# Nanobody edits against an Activator of Hsp90 ATPase homologue domain

The target was Activator of Hsp90 ATPase homologue 1/2-like C-terminal domain-containing protein.

Target sequence: MENTQNPPAEIDTDAFVVRRTIRIAAPREKVWRTVTEPELVSQWFGRITLEGTGAGAVGTIGWPGERRVPIRVETFVPTTEVSYRWCNEEGPLSETVDDERATVFTFTLEDAPGGTQLTVVETGFGGTSDPQQMMADHRGGWDAELDKLVALLERGA

Starting nanobody, numbered sequentially along the chain: QVQLAETGGGLVQPGGARTLSCAASESNVIFHPMGWYRQAPGKPRELVAEIDHFGKKNYGDSLKGRFTISRDNAANTVNLQMNNLAPEDTALYYCNAVDPGPDGDIYYWGQGTQVTVSS

Here is the predicted structure of the unmutated complex.
């Protein structure tokens, strides 16, 4: 019997996409709350604050010791799909998301044997100032952060 | 086992420039948080620059503007560009990488490369 470790994130260079699919031994509703509610997102991802709920909610996200960047919820289909728009360009801070240079990451949830399958797809790198570098950075980021999400949820399962 | 190798040190004239490179033994390590630190004789090791897993950068006080950290995916390195060097920049420069794990972070350090700024 083989180990069911989650695979790493992958880059689709032609489509300018970073993608990762993971399995989490937790119920879909619990996974959903943990990737959508600001206080729960902050436990495994950047510290996020949002005004409002659902699509159109706006706020900021940041990791300790780093500058905060604006973020906006783009799509919100309860228990199924949420997407966030953010901008990770270097340069002057903005109070709002710069849509021309932003990327969008989308979490999609599906039931799976023993838990939940979560897929992240981040798109929009083609409009950024250095798409190849940003995709490489974000591939590593999704590897690190989603492993923390799994650890958080499976400890609490 | 992750191994880190620093290159690019040596003797530099005041006002000069130098690029240090840190190569990792495994190609995916450069996508972890990585940083450059330095230690002069008799002083504690101090942060020079770091770059996190999403590419966000942080610099030691007063070094921003003169020093720049970057990833070079083609070379599988994390680089430190140092400009306008002065004698106070003389130090052993270390690369590190952080491997997040279930029981806490694991830090890997290189052996260091010496930068000496002459008078």
């Amino acid at each position: 019997m083989e180990n069911t470790q989650n695979p790493p994130a992958e880059i689709d260079t032609d489509a300018f996409v970073v993608r990762r699919t993971i399995r989490i031994a937790a119920p879909r509703e619990k996974v959903w709350r943990t990737v959508t509610e600001p206080e729960l997102v902050s436990q495994w991802f950047g510290r996020i604050t949002l005004e409002g709920t659902g699509a159109g909610a706006v706020g900021t996200i940041g990791w300790p010791g780093e500058r905060r960047v604006p973020i906006r919820v783009e799509t919100f289909v309860p228990t199924t799909e949420v997407s966030y728009r953010w901008c990770n360009e270097e340069g002057p801070l903005s109070e709002t998301v710069d849509d021309e240079r932003a990327t969008v990451f989308t979490f999609t949830l599906e039931d799976a044997p023993g838990g939940t399958q979560l897929t992240v797809v981040e798109t929009g790198f083609g409009g950024t100032s250095d798409p190849q570098q940003m995709m490489a950075d974000h591939r590593g980021g999704w590897d690190a952060e989603l492993d923390k999400l799994v650890a958080l949820l499976e400890r609490g399962a | 086992q992750v191994q880190l190798a620093e290159t690019g040190g040596g003797l530099v004239q005041p006002g000069g420039a130098r690029t240090l490179s840190c190569a990792a033994s495994e190609s995916n390590v450069i996508f972890h948080p990585m940083g450059w630190y330095r230690q002069a004789p008799g002083k504690p090791r101090e942060l020079v620059a770091e770059i996190d897993h999403f590419g966000k950068k942080n610099y030691g006080d007063s070094l921003k503007g003169r020093f720049t950290i970057s990833r070079d995916n083609a070379a599988n390195t994390v680089n430190l560009q140092m400009n306008n060097l002065a004698p106070e920049d003389t130090a052993l420069y270390y690369c590190n990488a952080v491997d997040p794990g279930p029981d806490g972070d694991i830090y890997y350090w290189g052996q260091g490369t010496q930068v000496t700024v002459s008078s």

All structures and binding effects described here came from computation rather than experiment.

## 1. K57Y

Lys57, in the binder's CDR2 loop, lay against the target's Glu90 and formed a salt bridge with it. What K57Y produced was weaker predicted binding, and the starting sequence remained the working design. The variant could not be placed reliably on the target. Tyrosine carries no positive charge, so loss of the salt bridge was a plausible cause.

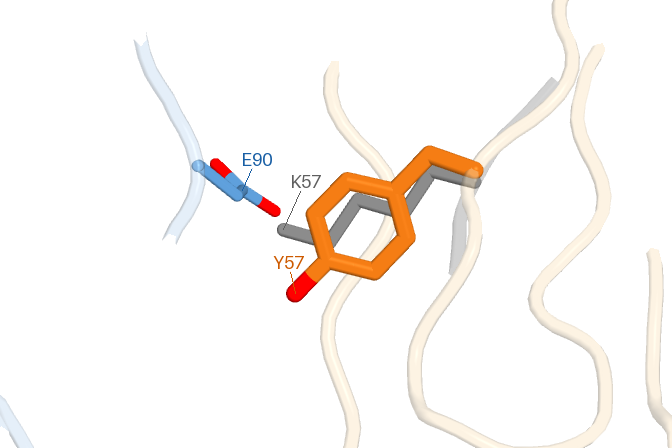
K57Y near target Glu90, with the variant laid onto the earlier pose, the old side chain gray, the new one orange and the target blue. Only one of the repeated predictions is pictured each time, with dashes for its possible hydrogen bonds; the text follows the consensus of the predictions, so the two can differ.

## 2. D52N + F54W + G55R

In CDR2, Asp52 rested against the target's like-charged Glu66, and Gly55 grazed its Asp137. Phe54 occupied a largely aromatic pocket formed by target Phe45, Trp63, Trp86, His138, Gly141, Trp142 and Glu145. The variant was predicted to be a worse binder and was dropped. No dependable pose emerged. Tryptophan may have been too large for the pocket, although its effect could not be separated from those of the other edits.

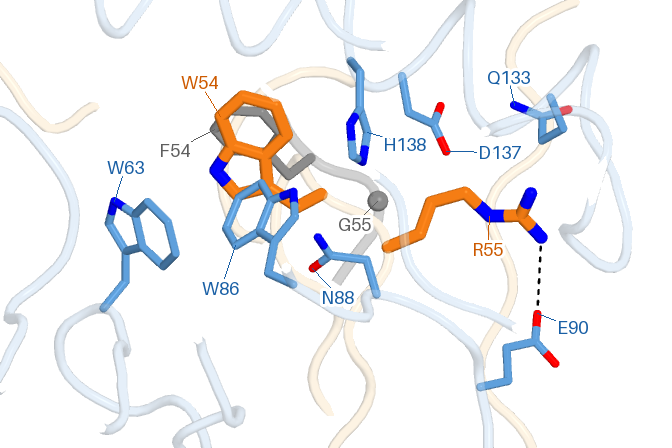
F54W and G55R among target Trp63, Trp86, Asp137 and His138.

## 3. F54Q + K56N

The binder's Phe54 filled the aromatic pocket, while Lys56 only brushed target Glu66, Val69 and Asn88. The change seemed to hurt predicted binding greatly and was discarded. The binding mode became uncertain. A flexible, polar glutamine would be a poor substitute for a ring among aromatic residues, making F54Q the likelier cause, though it was not tested alone.

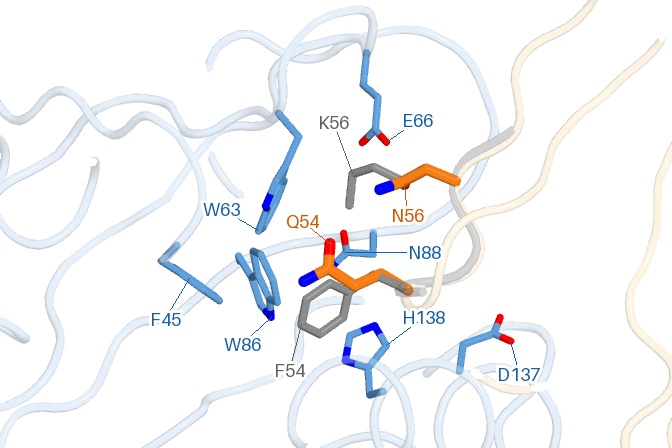
F54Q and K56N laid onto the earlier pose, near target Phe45, Trp63, Glu66, Trp86 and Asn88.

## 4. G55A + K56S + K57L

The binder's Gly55 and Lys56 made only glancing contacts, whereas Lys57 paired with target Glu90. With these edits, affinity was expected to decrease, and the working design was unchanged. The variant had no well-defined position on the target. As in step 1, the charge facing Glu90 had been removed, but replacing glycine could also have strained the loop.

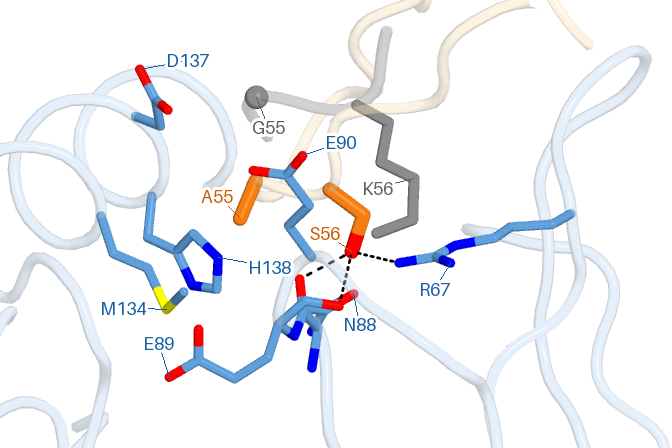
G55A and K56S beside target Arg67, Asn88, Glu90 and Asp137.

## 5. F54L

This edit changed only the binder's Phe54, which sat in the pocket lined by target Trp63, Trp86 and Trp142. Applied to the working design, F54L yielded a looser binder in the prediction and was not kept. Its placement was unreliable. Leucine is hydrophobic but smaller and not flat, which suggested that the pocket depended on shape or aromatic contact as well as hydrophobicity.

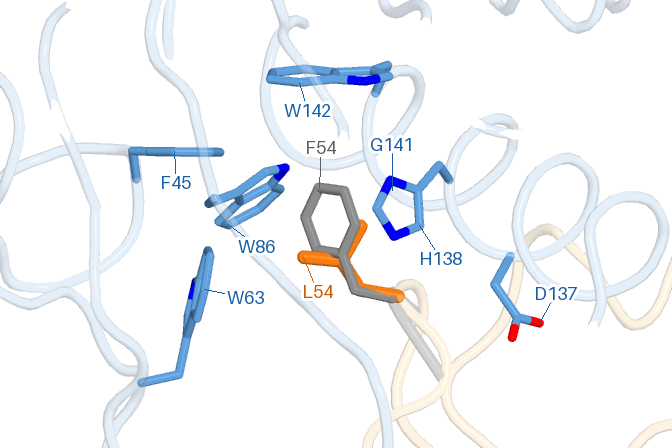
F54L laid onto the earlier pose, among target Phe45, Trp63, Trp86, His138 and Trp142.

## 6. H53I + G101F

His53 of CDR2 lay on the target helix at Gly141 and Glu145, hydrogen bonding to the latter. Gly101 of CDR3 had no consistent contact. The pair produced tighter predicted binding and became part of the working design.

Ile53 gave up the hydrogen bond but covered target Ala144 as well as Gly141 and Glu145, while Phe101 just reached target Arg47. Small glycine and alanine residues leave a helix face open to a nonpolar side chain, which may have favored isoleucine. Neither edit was tested alone.

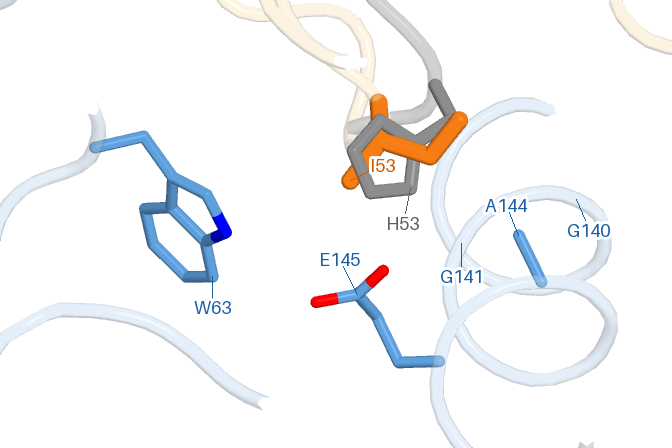
H53I beside target Trp63, Gly141, Ala144 and Glu145.

## 7. F54Y

The binder's Phe54 was enclosed by the target's aromatic pocket, and this edit added only a hydroxyl group to its ring. The variant was predicted to be a far worse binder and was rejected. No credible pose was obtained. The pocket probably lacked either room or a hydrogen-bond partner for the hydroxyl, so aromaticity alone appeared insufficient.

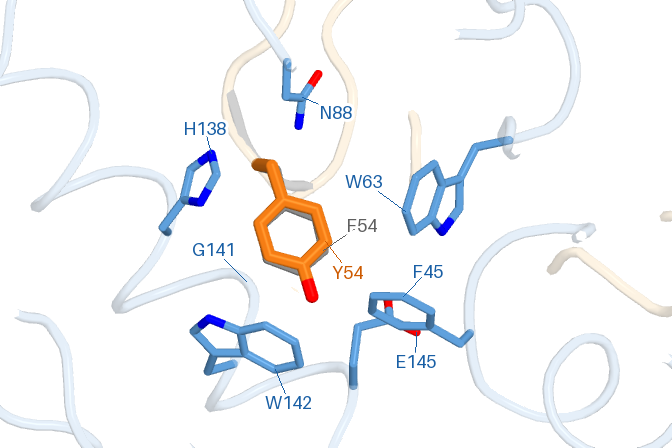
F54Y among target Phe45, Trp63, His138, Trp142 and Glu145.

## 8. P102A

Pro102 of CDR3 rested on target Gln43. The P102A change seemed to hurt predicted binding, so proline stayed. Ala102 kept no stable contact, and the binder shifted, bringing its Phe31 onto target Gly140 and its Phe101 onto target Lys148. These gains apparently did not offset the lost contact with Gln43 or a change in loop shape.

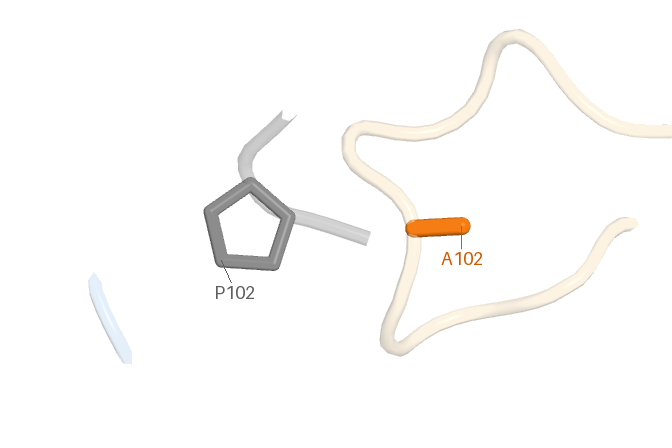
P102A, with the old binder laid onto the new pose and no target residue close enough to be drawn.

## 9. I53L + P100F

The binder's Ile53 covered target Gly141, Ala144 and Glu145, and Pro100 of CDR3 lay against target Pro64. With both replaced, affinity was expected to fall, and neither edit was retained.

Leu53 contacted only Glu145, while Phe100 stayed on Pro64 without gaining a partner. The salt bridge between binder Asp105 and target Arg47 also disappeared. Leucine branches farther from the backbone than isoleucine and may have fitted the helix less closely, but either edit could have caused the decline.

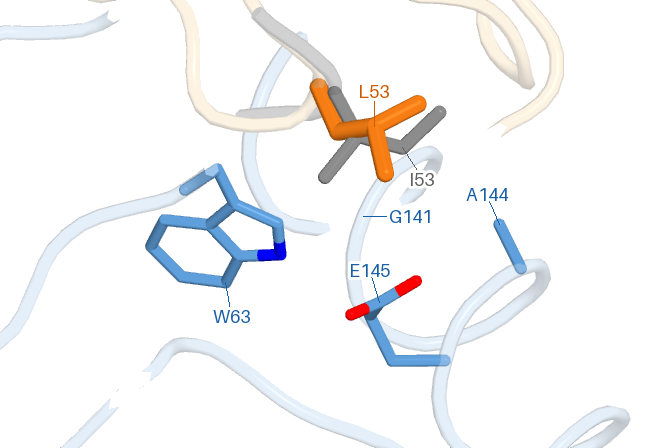
I53L beside target Trp63, Gly141, Ala144 and Glu145.

## 10. I30K + P100H + P102G

Ile30 of CDR1 skimmed target Ala144, Glu145 and Lys148. In CDR3, Pro100 contacted target Pro64, and Pro102 contacted target Gln43. Together the edits yielded a much tighter binder in the prediction, and all were carried forward.

His100 hydrogen bonded to the backbone of target Ser42 and Phe45, lay against Arg47 and Pro64, and bonded through its own backbone to Lys148. Gly102 formed a backbone-to-backbone hydrogen bond with Gln43. The binder's Phe101 settled onto target Lys148 and Ala151, and its Phe31 onto Ala144, which Lys30 touched only lightly.

Proline restricts the backbone and has no amide hydrogen to donate, so removing both probably let CDR3 adopt a shape suited to these bonds. The share owed to each edit remained unknown.

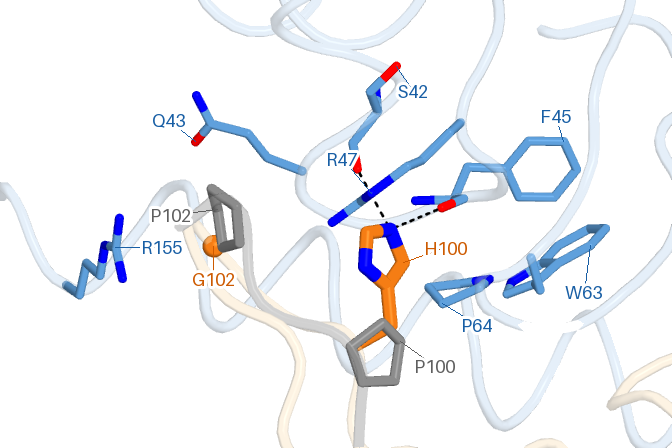
P100H and P102G near target Ser42, Gln43, Phe45, Arg47 and Pro64.

## 11. F54L

The binder's Phe54 still occupied the aromatic pocket, and the edit from step 5 was repeated with the remodelled CDR3 in place. What it produced was far weaker predicted binding, so phenylalanine was retained. The pose was again uncertain, suggesting that the new CDR3 contacts could not compensate for a poorly filled pocket.

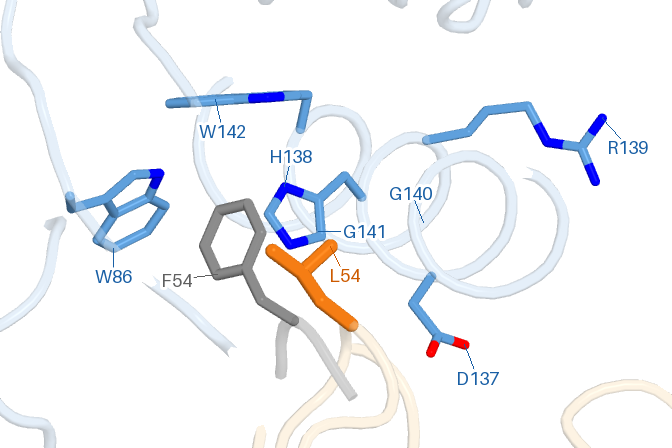
F54L laid onto the earlier pose, near target Trp86, His138, Gly141 and Trp142.

## 12. H100W

The binder's His100 bonded to the backbone of target Ser42 and Phase-adjacent loop residue Phe45, and also contacted Arg47, Pro64 and Lys148. H100W was predicted to give a worse binder and was set aside.

Trp100 kept the Arg47, Pro64 and Lys148 contacts and reached target Trp63, but lost the bonds to Ser42 and Phe45. Elsewhere, binder Pro33 left Trp63 and binder Lys56 met target Glu89. Histidine's compact polar ring apparently mattered more here than added surface, consistent with the unproductive phenylalanine in step 9.

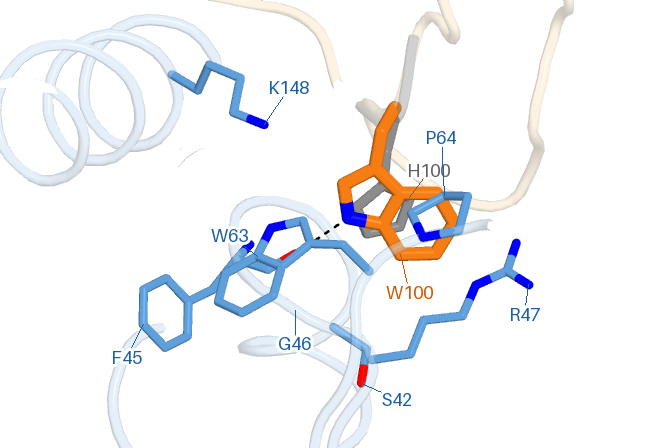
H100W among target Ser42, Phe45, Arg47, Trp63, Pro64 and Lys148.

## 13. E50Q + N58L + G102V

In CDR2, Glu50 lay against target Glu66, and Asn58 hydrogen bonded to target Arg67. In CDR3, Gly102 bonded to the backbone of target Gln43. The change seemed to hurt predicted binding and was not adopted.

Gln50 merely grazed target Gly65, Leu58 lost regular contact, and Val102 only brushed Gln43. The unedited His100 also lost its bonds to Ser42, Phe45 and Lys148. Valine may have distorted a loop shape that glycine allowed, while leucine could not replace asparagine's hydrogen bond. Their individual effects were unresolved.

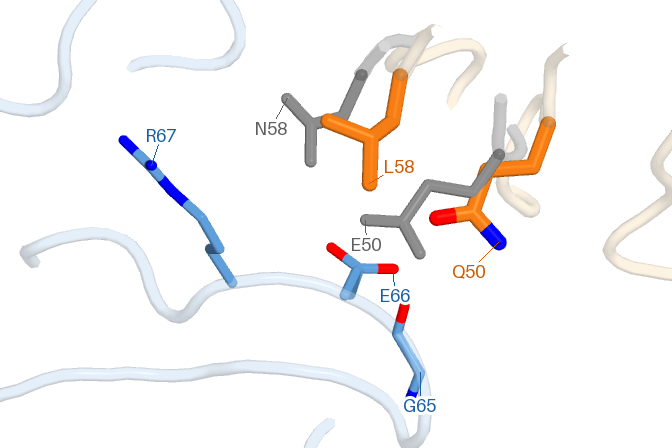
E50Q and N58L beside target Gly65, Glu66 and Arg67.

## 14. P33K + F54S + F101M

Pro33 of CDR1 rested on target Trp63, Phe54 filled the aromatic pocket, and Phe101 covered target Lys148, Ala151 and Leu152. With these edits, affinity was expected to drop sharply, and the working design stood. The variant could not be positioned with confidence. Serine would leave most of the pocket empty, a likely cause given the earlier Phe54 edits, although the other substitutions also altered nonpolar contacts.

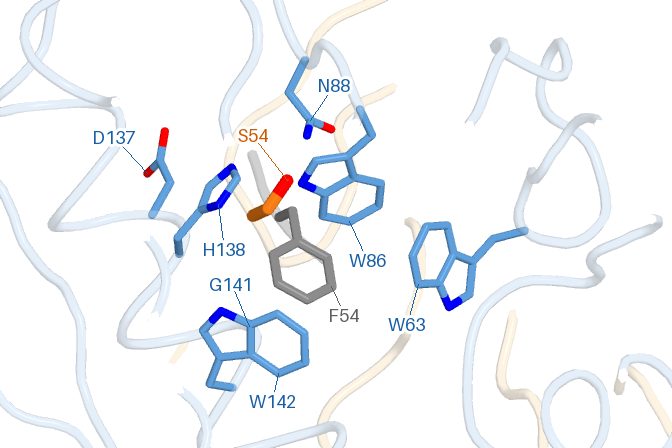
F54S laid onto the earlier pose, among target Trp63, Trp86, His138 and Trp142.

## 15. H32D

His32 of CDR1 had no persistent contact with the target. H32D yielded a tighter binder in the prediction and entered the working design.

Asp32 lay against target Trp63 and hydrogen bonded to it, despite approaching the like-charged Glu145. The binder's Pro33 moved from Trp63 to Pro64, and its Lys30 replaced Phe31 against target Ala144. A carboxylate can accept a hydrogen bond from tryptophan's ring NH, and this gain probably outweighed the repulsion.

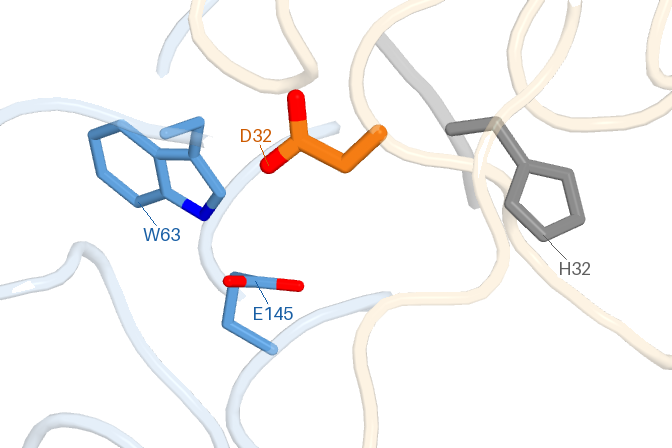
H32D beside target Trp63 and Glu145.

## 16. P33V + K56G

The binder's Pro33 lay against target Pro64, and its Lys56 now formed a salt bridge with target Glu66. What the pair produced was tighter predicted binding, and both edits were kept.

Val33 contacted both Trp63 and Pro64, while Gly56 only skimmed target Arg67 and Asn88. Binder Asp32 gained a salt bridge with target Lys148, framework Leu47 met Glu66, and Glu50 bonded to the Glu66 backbone. Binder Asp52 moved away from the like-charged Glu66, and Ile53 lost contact with Gly141. Broader nonpolar contact and better charge pairing may have outweighed the lost lysine bridge, but neither edit was isolated.

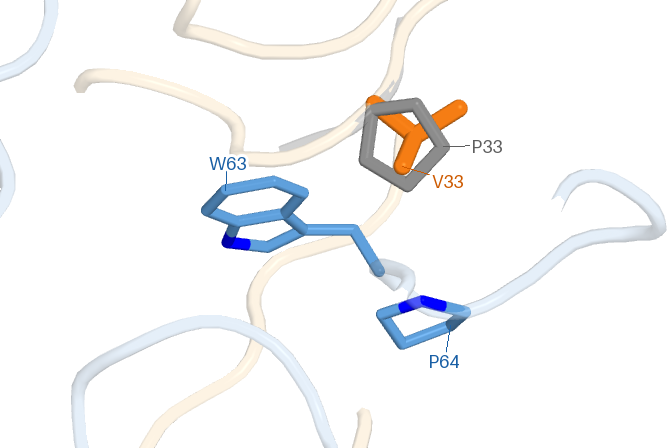
P33V against target Trp63 and Pro64.

## The final design

The best design carried I30K + H32D + P33V + H53I + K56G + P100H + G101F + P102G. It was predicted to bind far better than the start, with a confidently modelled interface.

Final sequence: QVQLAETGGGLVQPGGARTLSCAASESNVKFDVMGWYRQAPGKPRELVAEIDIFGGKNYGDSLKGRFTISRDNAANTVNLQMNNLAPEDTALYYCNAVDHFGDGDIYYWGQGTQVTVSS

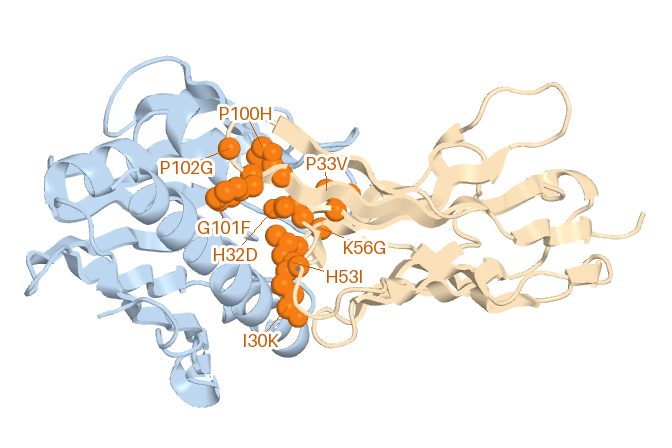
The final complex, with the target pale blue, the binder pale orange and the side chains that differ from the start shown as orange spheres.

## What the target wants from a binder

Above all, the predictions favored phenylalanine at binder position 54, in the pocket around target Trp63, Trp86 and Trp142. Beside it, they favored Asp32 near target Trp63 and Lys148, a small nonpolar Val33 on Trp63 and Pro64, and a branched Ile53 against the helix at Ala144 and Glu145.

In CDR3, the preferred arrangement combined a polar His100 bonding to the target backbone, a hydrophobic Phe101 on target Lys148, Ala151 and Leu152, and a flexible Gly102 at Gln43. The binder's Asp103 also bonded to Gln43, and its Asp105 paired with target Arg47. In CDR2, the binder's Glu50, Asp52, Lys57 and Asn58 gathered around target Arg67, with Lys57 also lying against Glu90 and Asp52 forming a salt bridge with the arginine. Support for positions 33, 53 and 101 came only from combined edits.

The predictions argued against every tested replacement of Phe54, even the similar leucine and tyrosine. They also disfavored bulky hydrophobic rings at 100, alanine or valine at 102, and tyrosine or leucine at 57, although several of these were tested only alongside other edits.